Scientist: The target is a DNA-binding response regulator of the OmpR family, from Aurantimonadaceae.

Target sequence: MVNGKGLAGKKVLVVEDEFLVALDLETELEEYGADVTCVSTLSQAKGIAERGGFDAAVLDLNLHGEPSYPVADLLRDRSVPFLFHTGQGEKSDLMRRYPGVVVCNKPCDGQRLAANLRDVIERN

Starting minibinder: MDRFFRRANERYGMSPDEFVEAALEQLDEWDRAGADSEEFLRLKRKVERLIFRFLARKRAEEAAAQ

Predicted structure:
Amino acid sequence: MVNGKGLAGKKVLVVEDEFLVALDLETELEEYGADVTCVSTLSQAKGIAERGGFDAAVLDLNLHGEPSYPVADLLRDRSVPFLFHTGQGEKSDLMRRYPGVVVCNKPCDGQRLAANLRDVIERN
Amino acid sequence: MDRFFRRANERYGMSPDEFVEAALEQLDEWDRAGADSEEFLRLKRKVERLIFRFLARKRAEEAAAQ
């Protein structure tokens, strides 16, 4: 953890339906200084994304059997950078739908995730 | 210990005892499903250590109260 505050002052939305994964992501990102809000359903994610105020988001693609595209579209429309934290084999379809999007395989190492989030925030 | 339990309560309304129960069930599900990637095993060990420390502290508190 040499650079443990790479997300200091950043508000990060995490959308993840497995509670242990969500808690792990939240605690990992907080070690890098992020202010994390975690939601587990498509409905919750859409509602909180509409309120705004996030610097970036981490999206699971599959939320209780539903794709998270409506949340991703909302974030894109609001110019909020995001990355997908999702299962194998989905990267090419995601990159076609969201050109240039970062995709991390699930589960993703917290250090790699934090670095990717910093990159997408900085490019915004 | 602390951050996991606090977050579980804030996000899911779980007491520490409820969190431990739910977490053990999830770990069992992962074992039954054969989840064995390095990242899953790392998370599993982290959660198991957290649960162990919680239960050990709870036993110590019960002993001190008697």
């Amino acid at each position: 953890m040499v650079n443990g505050k790479g997300l200091a002052g950043k508000k990060v939305l995490v959308v993840e339906d497995e509670f242990l994964v969500a808690l792990d992501l939240e605690t990992e990102l907080e070690e890098y200084g992020a202010d994390v809000t975690c939601v587990s359903t498509l409905s919750q994610a859409k509602g909180i994304a509409e309120r705004g105020g996030f610097d970036a988001a981490v999206l699971d693609l599959n939320l209780h059997g539903e794709p998270s595209y409506p949340v991703a579209d909302l974030l894109r429309d609001r110019s909020v950078p995001f990355l997908f934290h999702t299962g194998q084999g989905e990267k090419s379809d995601l990159m076609r739908r969201y050109p240039g999007v970062v995709v991390c395989n699930k589960p993703c190492d917290g250090q790699r995730l934090a670095a990717n989030l910093r990159d997408v925030i900085e490019r915004n | 210990m602390d951050r996991f339990f606090r977050r579980a309560n804030e996000r899911y309304g779980m007491s520490p005892d409820e969190f431990v129960e739910a977490a053990l069930e999830q770990l069992d599900e992962w074992d039954r499903a054969g989840a064995d990637s390095e990242e899953f095993l790392r998370l599993k060990r982290k959660v198991e250590r957290l649960i162990f420390r919680f239960l050990a502290r709870k036993r110590a508190e019960e002993a001190a109260a008697q």

All structures and mutation effects here come from computed predictions, not measurements.

For the first step, what do you predict F40W/L50I/A56L does to target engagement?

Colleague: Probably stronger engagement, so this becomes the running best. On the binder's third helix, F40 rests against only the target's P107, whereas the larger W40 also reaches V21 and K106. Positions 50 and 56 make no lasting contact before or after. The broader ring is a plausible source of the gain, though the three mutations aren't separated.

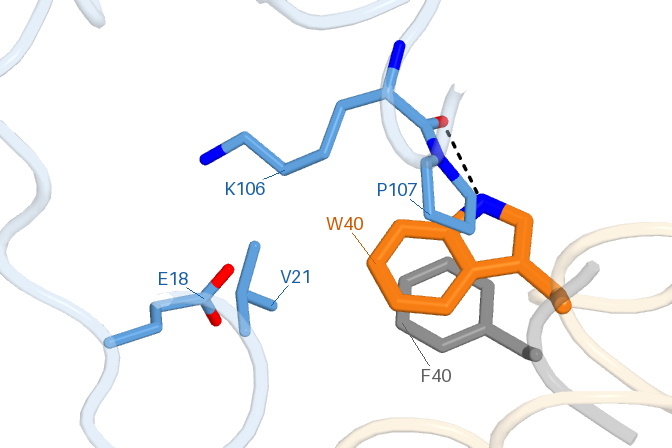
F40W beside target residues E18, V21, K106 and P107, with the old side chain gray, the new one orange and the target blue. Dashes in these pictures mark polar contacts in a single prediction; the description keeps to bonds found in a majority of the models.

Scientist: I'm thinking about F4L/W40L/K46Q for the binder. Worth it?

Colleague: Probably not; binding is predicted to fall sharply. F4, on the binder's first helix, covers the target's L23, D24 and T27, but leucine keeps only L23. L40 merely grazes the target's V21, and neutral Q46 gives up lysine's salt bridges to the target's D24 and E28. Three sites weaken together, so the blame can't be divided.

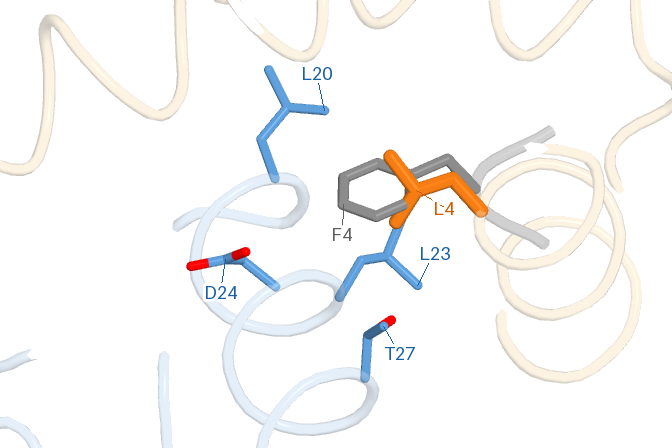
F4L with target residues L20, L23, D24 and T27.

Scientist: Gain, loss or no change from R7K/F19W/Q26F?

Colleague: A large predicted loss. In the running best, the binder's R7 forms salt bridges with the target's E26 and E30. On its second helix, F19 meets the target's own F19 and L20, and Q26 also meets L20. The variant can't be placed reliably on the target, so crowding by the two bigger side chains is only a guess.

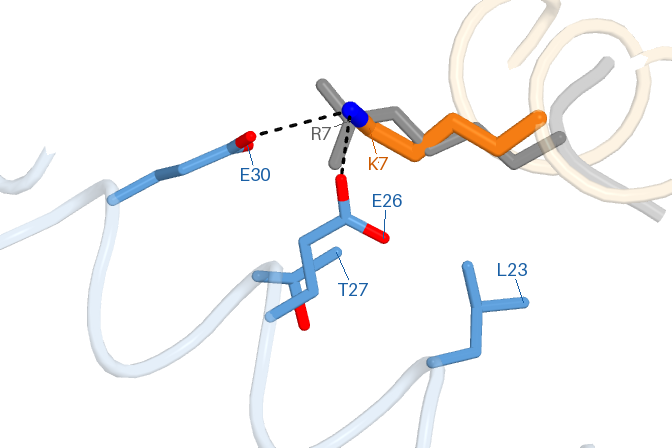
R7K with target residues L23, E26, T27 and E30.

Scientist: True or false: A8E/E39N would outperform the running best in binding the target.

Colleague: False, it is predicted to underperform badly. Binder N39 keeps glutamate's contact with the target's P107 and adds a hydrogen bond to its backbone. But E8 puts a charge where alanine brushed the target's L23, beside the hydrophobic target F19, which could be costly. The binder's R3 also loses its salt bridge to the target's E31.

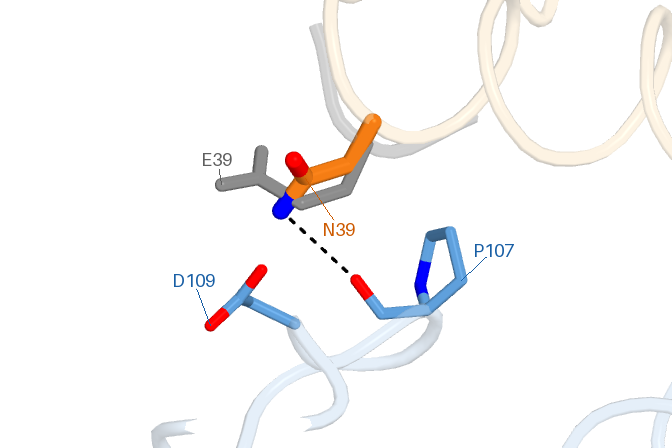
E39N with target residues P107 and D109.

Scientist: Tag A35K/R42K as better, worse or tie.

Colleague: Better, by prediction, and both mutations carry forward. A35, in a binder loop, has no regular partner, while K35 forms a salt bridge with the target's E18. On the third helix, R42 only skims the target's D109, but K42 pairs with it. Matching these acidic residues may explain the gain.

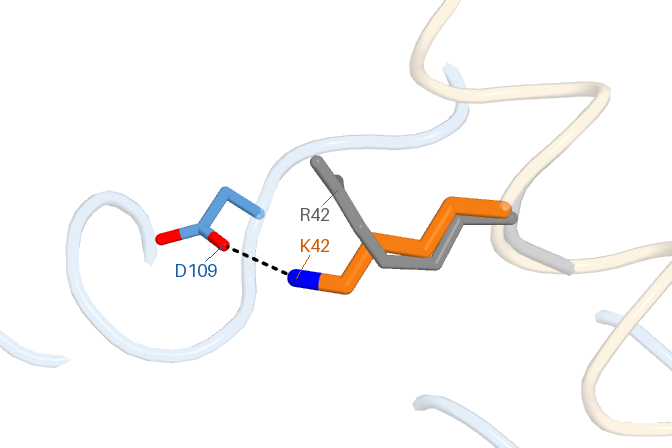
R42K with target residue D109.

Scientist: What's your verdict on R7V/L43F: a help, a hindrance or neither?

Colleague: A predicted hindrance. Binder V7 lies against the target's L23, E26 and T27, but cannot make arginine's salt bridges to E26 and E30. F43 extends leucine's contact with the target's D24 to L20 and V21. The binder's R6 picks up target E30, yet the K35 and K42 salt bridges vanish. The extra packing apparently doesn't repay the lost charge pairs.

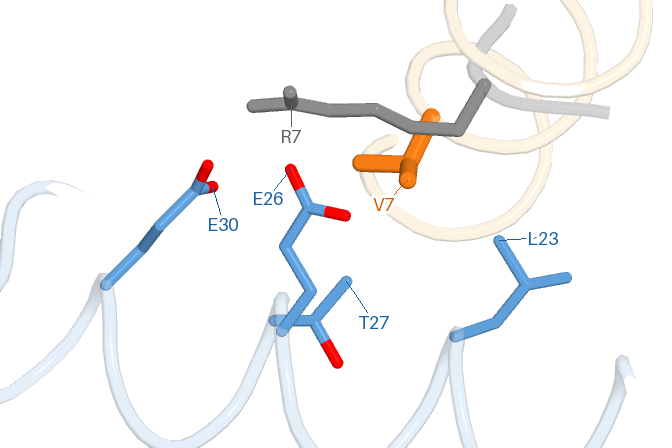
R7V with target residues L23, E26, T27 and E30.

Scientist: What consequence do you predict from F4W/W40Y?

Colleague: Probably weaker engagement. Despite its size, binder W4 keeps the target's L23 and D24 but loses T27. Y40 donates a hydrogen bond to the target's E18 and holds P107, while giving up V21 and K106. The binder's R7 also loses its salt bridge to target E26. These aromatic rings don't seem interchangeable.

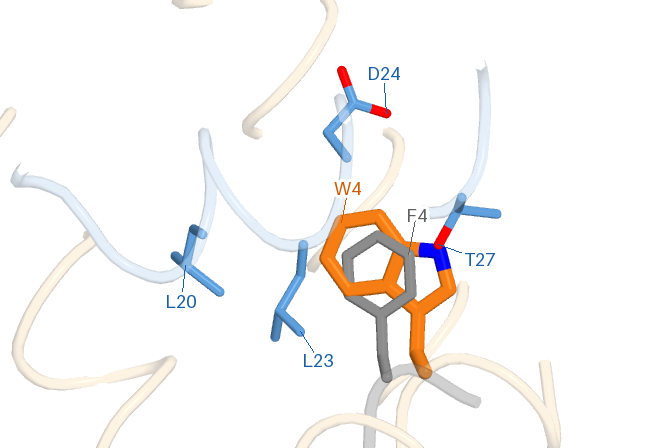
F4W with target residues L20, L23, D24 and T27.

Scientist: Is E39N/E48R worth making?

Colleague: Probably, yes. A gain in binding is predicted, making this the running best. Binder N39 again adds a hydrogen bond to the backbone of the target's P107, though K35 loses its salt bridge to target E18. Position 48 stays out of steady contact, but both mutations remove negative charge, which may suit this acidic surface. This also points to A8E as the earlier problem, although the backgrounds differ.

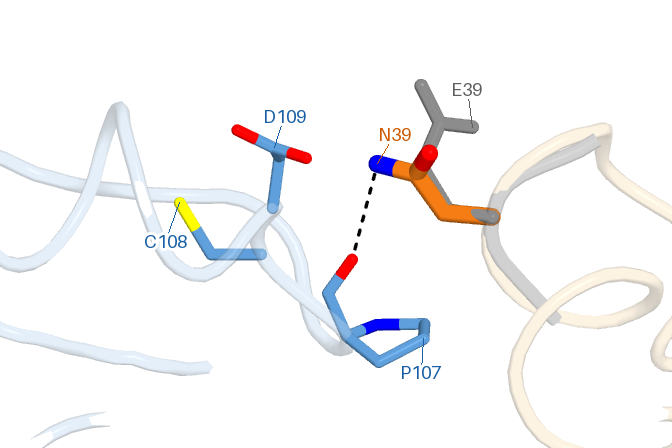
E39N with target residues P107, C108 and D109.

Scientist: Gain, loss or no change from R3I/F19M?

Colleague: Essentially no predicted change, so the running best stays. Binder I3 loses arginine's salt bridge to the target's E31 and hardly reaches T27. M19 only brushes the target's F19 and L20, which phenylalanine sits firmly against. The thinner contacts don't explain the tie, but they suggest some tolerance at both positions.

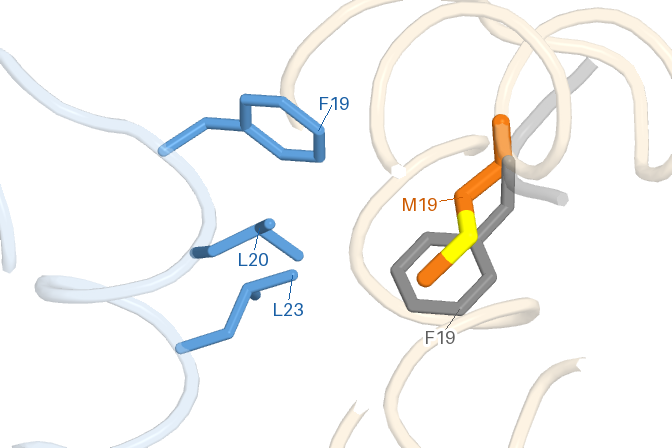
F19M with target residues F19, L20 and L23.

Scientist: True or false: F4Y/N39S/L43N would beat the running best.

Colleague: False, it is expected to fall far short. Binder Y4 gains hydrogen bonds to the target's D24 and E28 but leaves L23. S39 loses the backbone hydrogen bond to target P107, and N43 keeps P107 but loses D24. The new polar contacts may be poor compensation for lost packing, since those groups must shed water to form them.

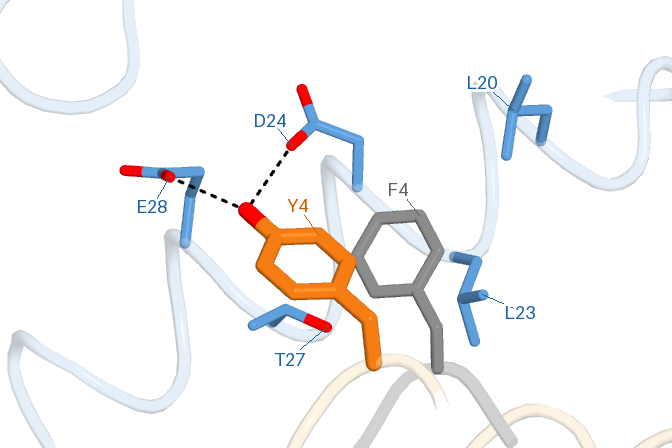
F4Y with target residues L20, L23, D24, T27 and E28.

Scientist: Better, worse or tie for W30F/V47D?

Colleague: Much worse in the prediction, with no trustworthy bound arrangement. W30, on the binder's second helix, covers the target's L20 and V21 and hydrogen bonds to E18, a bond phenylalanine cannot make. Binder V47 also touches target L20, so aspartate would put a charge against a hydrophobic side chain. Either mutation could be responsible.

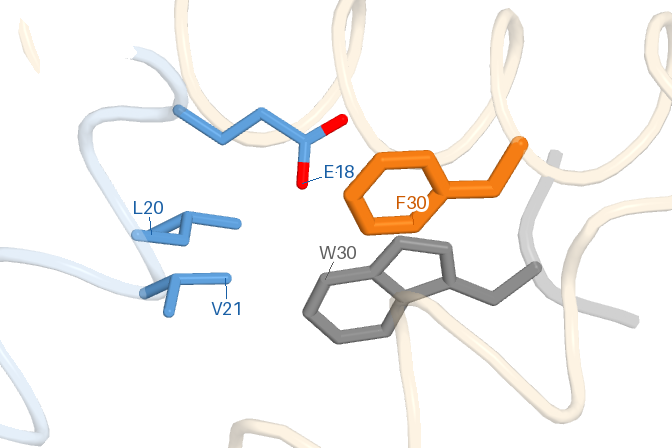
W30F with target residues E18, L20 and V21.

Scientist: Would N39L/L43V help, hinder or do neither?

Colleague: It is predicted to hinder greatly. Binder L39 touches the target's P107 and D109, but its side chain cannot hydrogen bond to the P107 backbone. V43 keeps leucine's partners, target D24 and P107. The binder's W40 also loses its hydrogen bond to the backbone of target K106, so weaker anchoring on this loop is a likely explanation.

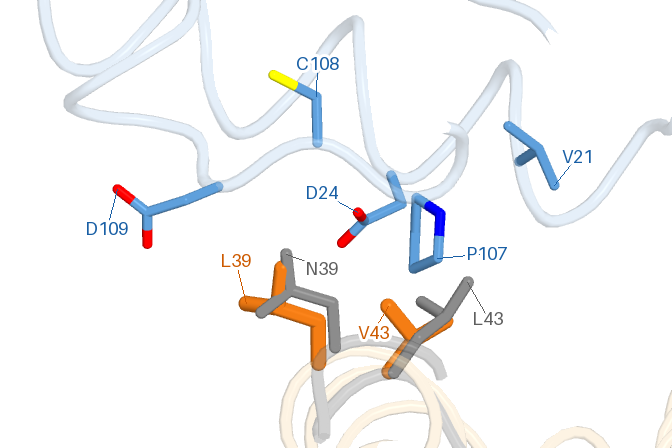
N39L and L43V with target residues V21, D24, P107, C108 and D109.

Scientist: Predict the effect of R11K/Q26P on engagement.

Colleague: Probably far weaker, and no dependable complex emerges. Binder R11 pairs with the target's E26 and lies against C38; lysine keeps the charge but has less reach. Proline replaces the glutamine touching target L20 and, lacking a backbone NH, may distort the binder's second helix. That is the likelier cause, though it isn't isolated.

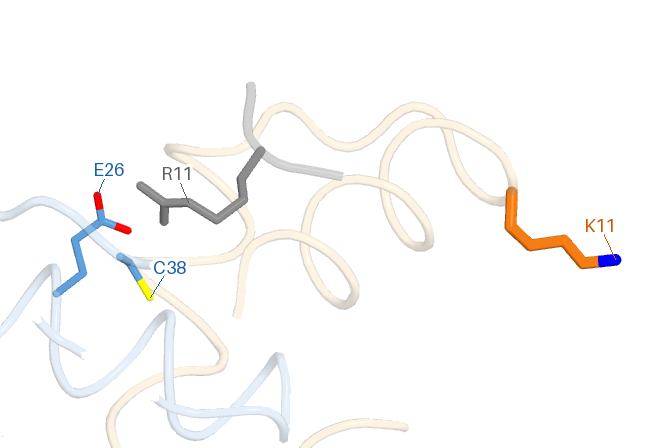
R11K, laid onto the earlier design's pose, with target residues E26 and C38.

Scientist: How about R3K/A22L? Worth it?

Colleague: Not for binding; about the same result is expected, so neither is kept. Binder K3 retains contact with the target's T27 but drops the E31 salt bridge. L22 touches the target's F19, just as alanine does. That is another tie without the E31 pairing, suggesting it is dispensable.

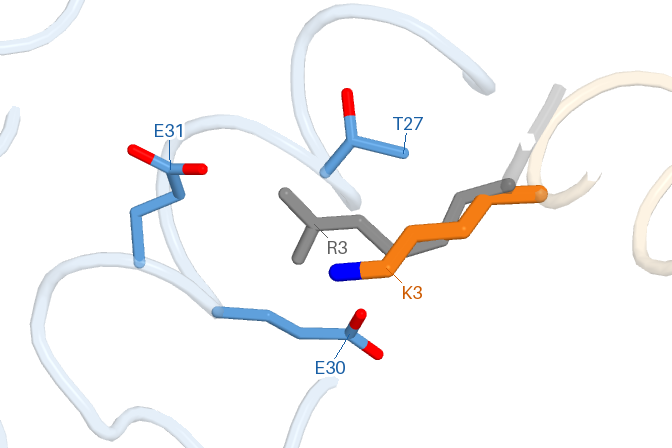
R3K with target residues T27, E30 and E31.

Scientist: Gain, loss or no change from W40I/L43M?

Colleague: A heavy predicted loss. Binder I40 has no lasting contact, surrendering tryptophan's packing against the target's K106 and P107 and its backbone hydrogen bond. M43 keeps target D24 but trades P107 for L20 and V21. The binder's M14 and A22 also leave target F19, and A23 leaves L20, so the disturbance seems to spread.

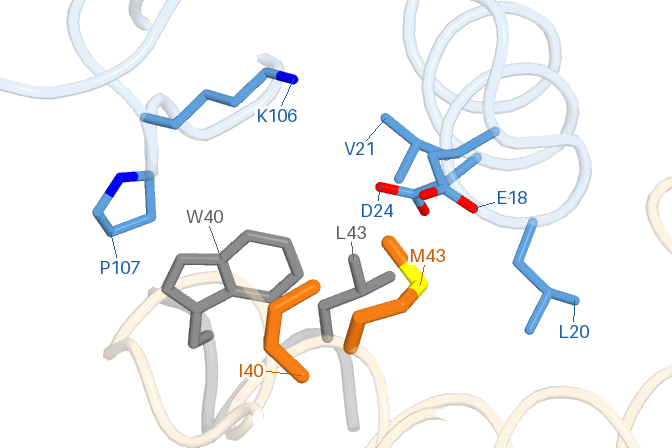
L43M and W40I with target residues E18, L20, V21, D24, K106 and P107.

Scientist: True or false: A22M/L43F would outperform the running best.

Colleague: False, it is predicted to do far worse. Both side chains touch more: binder M22 adds the target's L20 to F19, and F43 adds L20 and V21 to D24 and P107. But the binder's W30 loses target V21, V47 loses L20, and W40 loses its backbone hydrogen bond. The added bulk may displace better-fitting neighbours.

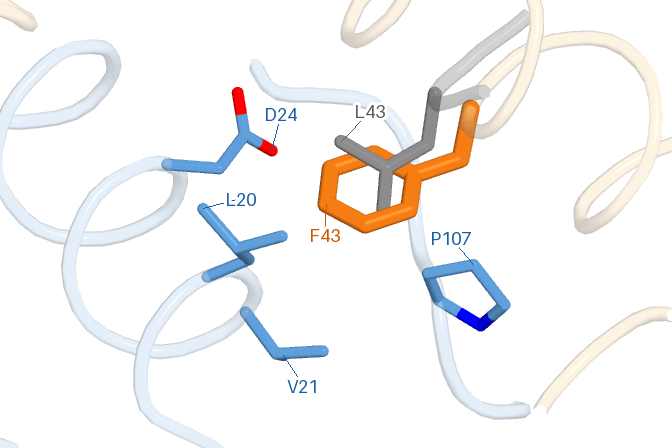
L43F with target residues L20, V21, D24 and P107.

Scientist: Tag W40F/K46R: better, worse or tie.

Colleague: Worse, by a wide predicted margin. Binder R46 preserves the salt bridges to the target's D24 and E28. F40 keeps target P107 but loses both the packing and the backbone hydrogen bond at K106, having a smaller ring with no NH. That implicates the loss of tryptophan, without clearing K46R.

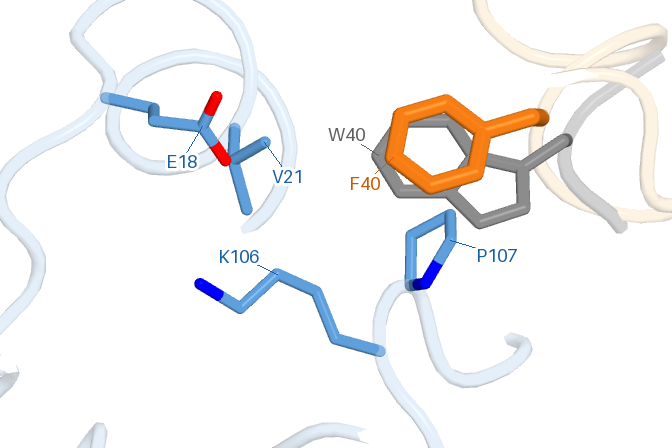
W40F with target residues E18, V21, K106 and P107.

Scientist: And your verdict on F4M/W40Y?

Colleague: A major hindrance, as predicted binding goes. Binder M4 holds the target's L23 and D24 but misses T27. Y40 again hydrogen bonds to target E18 and touches P107 while letting go of K106. The bond to E18 appears not to make up for what the original rings provide.

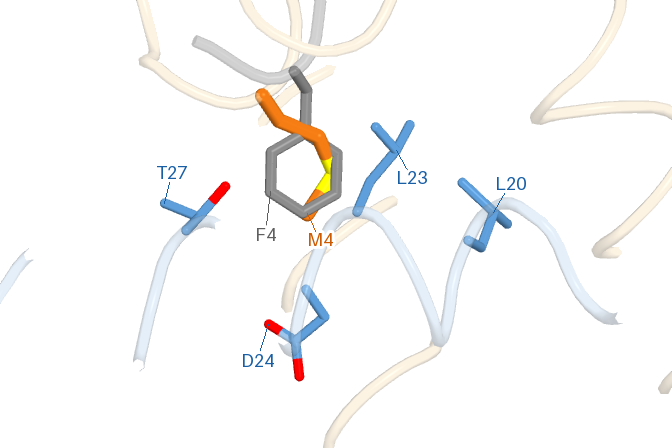
F4M with target residues L20, L23, D24 and T27.

Scientist: Which design comes out on top?

Colleague: The one carrying A35K/E39N/F40W/R42K/E48R/L50I/A56L. It has a confidently modelled interface and is predicted to bind far better than the start.

Final sequence: MDRFFRRANERYGMSPDEFVEAALEQLDEWDRAGKDSENWLKLKRKVRRIIFRFLLRKRAEEAAAQ

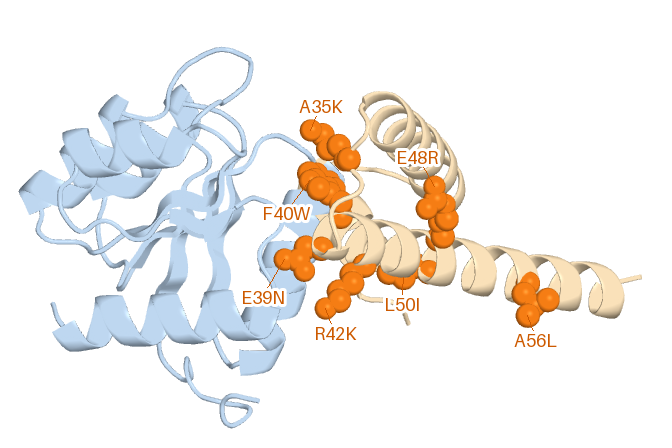
The whole final complex, with the target pale blue, the binder pale orange and the side chains that differ from the start as orange spheres.

Scientist: So what does this target want from a binder?

Colleague: The predictions favor closely fitted packing over the target's F19, L20, V21 and L23, with positive charges alongside. On the binder, that means phenylalanine at 4, tryptophan at 30, valine at 47 and leucine at 43. Binder W40 and N39 hold the target's K106 and P107 through packing and backbone hydrogen bonds. Every variant replacing F4, W40 or L43 is predicted to be worse, though always with other mutations present.

For charge, they favor binder R7 and R11 facing the target's E26, R7 also reaching E30, and K46 facing D24 and E28. The salt bridges from binder K35 and K42 don't feature in the final interface, so their role is less certain. Binder positions 3, 19 and 22 tolerate some substitutions.

The predictions argue against acidic side chains beside the hydrophobic patch, proline within the second helix, and trading a well-seated ring for an extra polar contact. Added bulk deserves caution too, since a side chain that touches more of the target can cost its neighbours their contacts.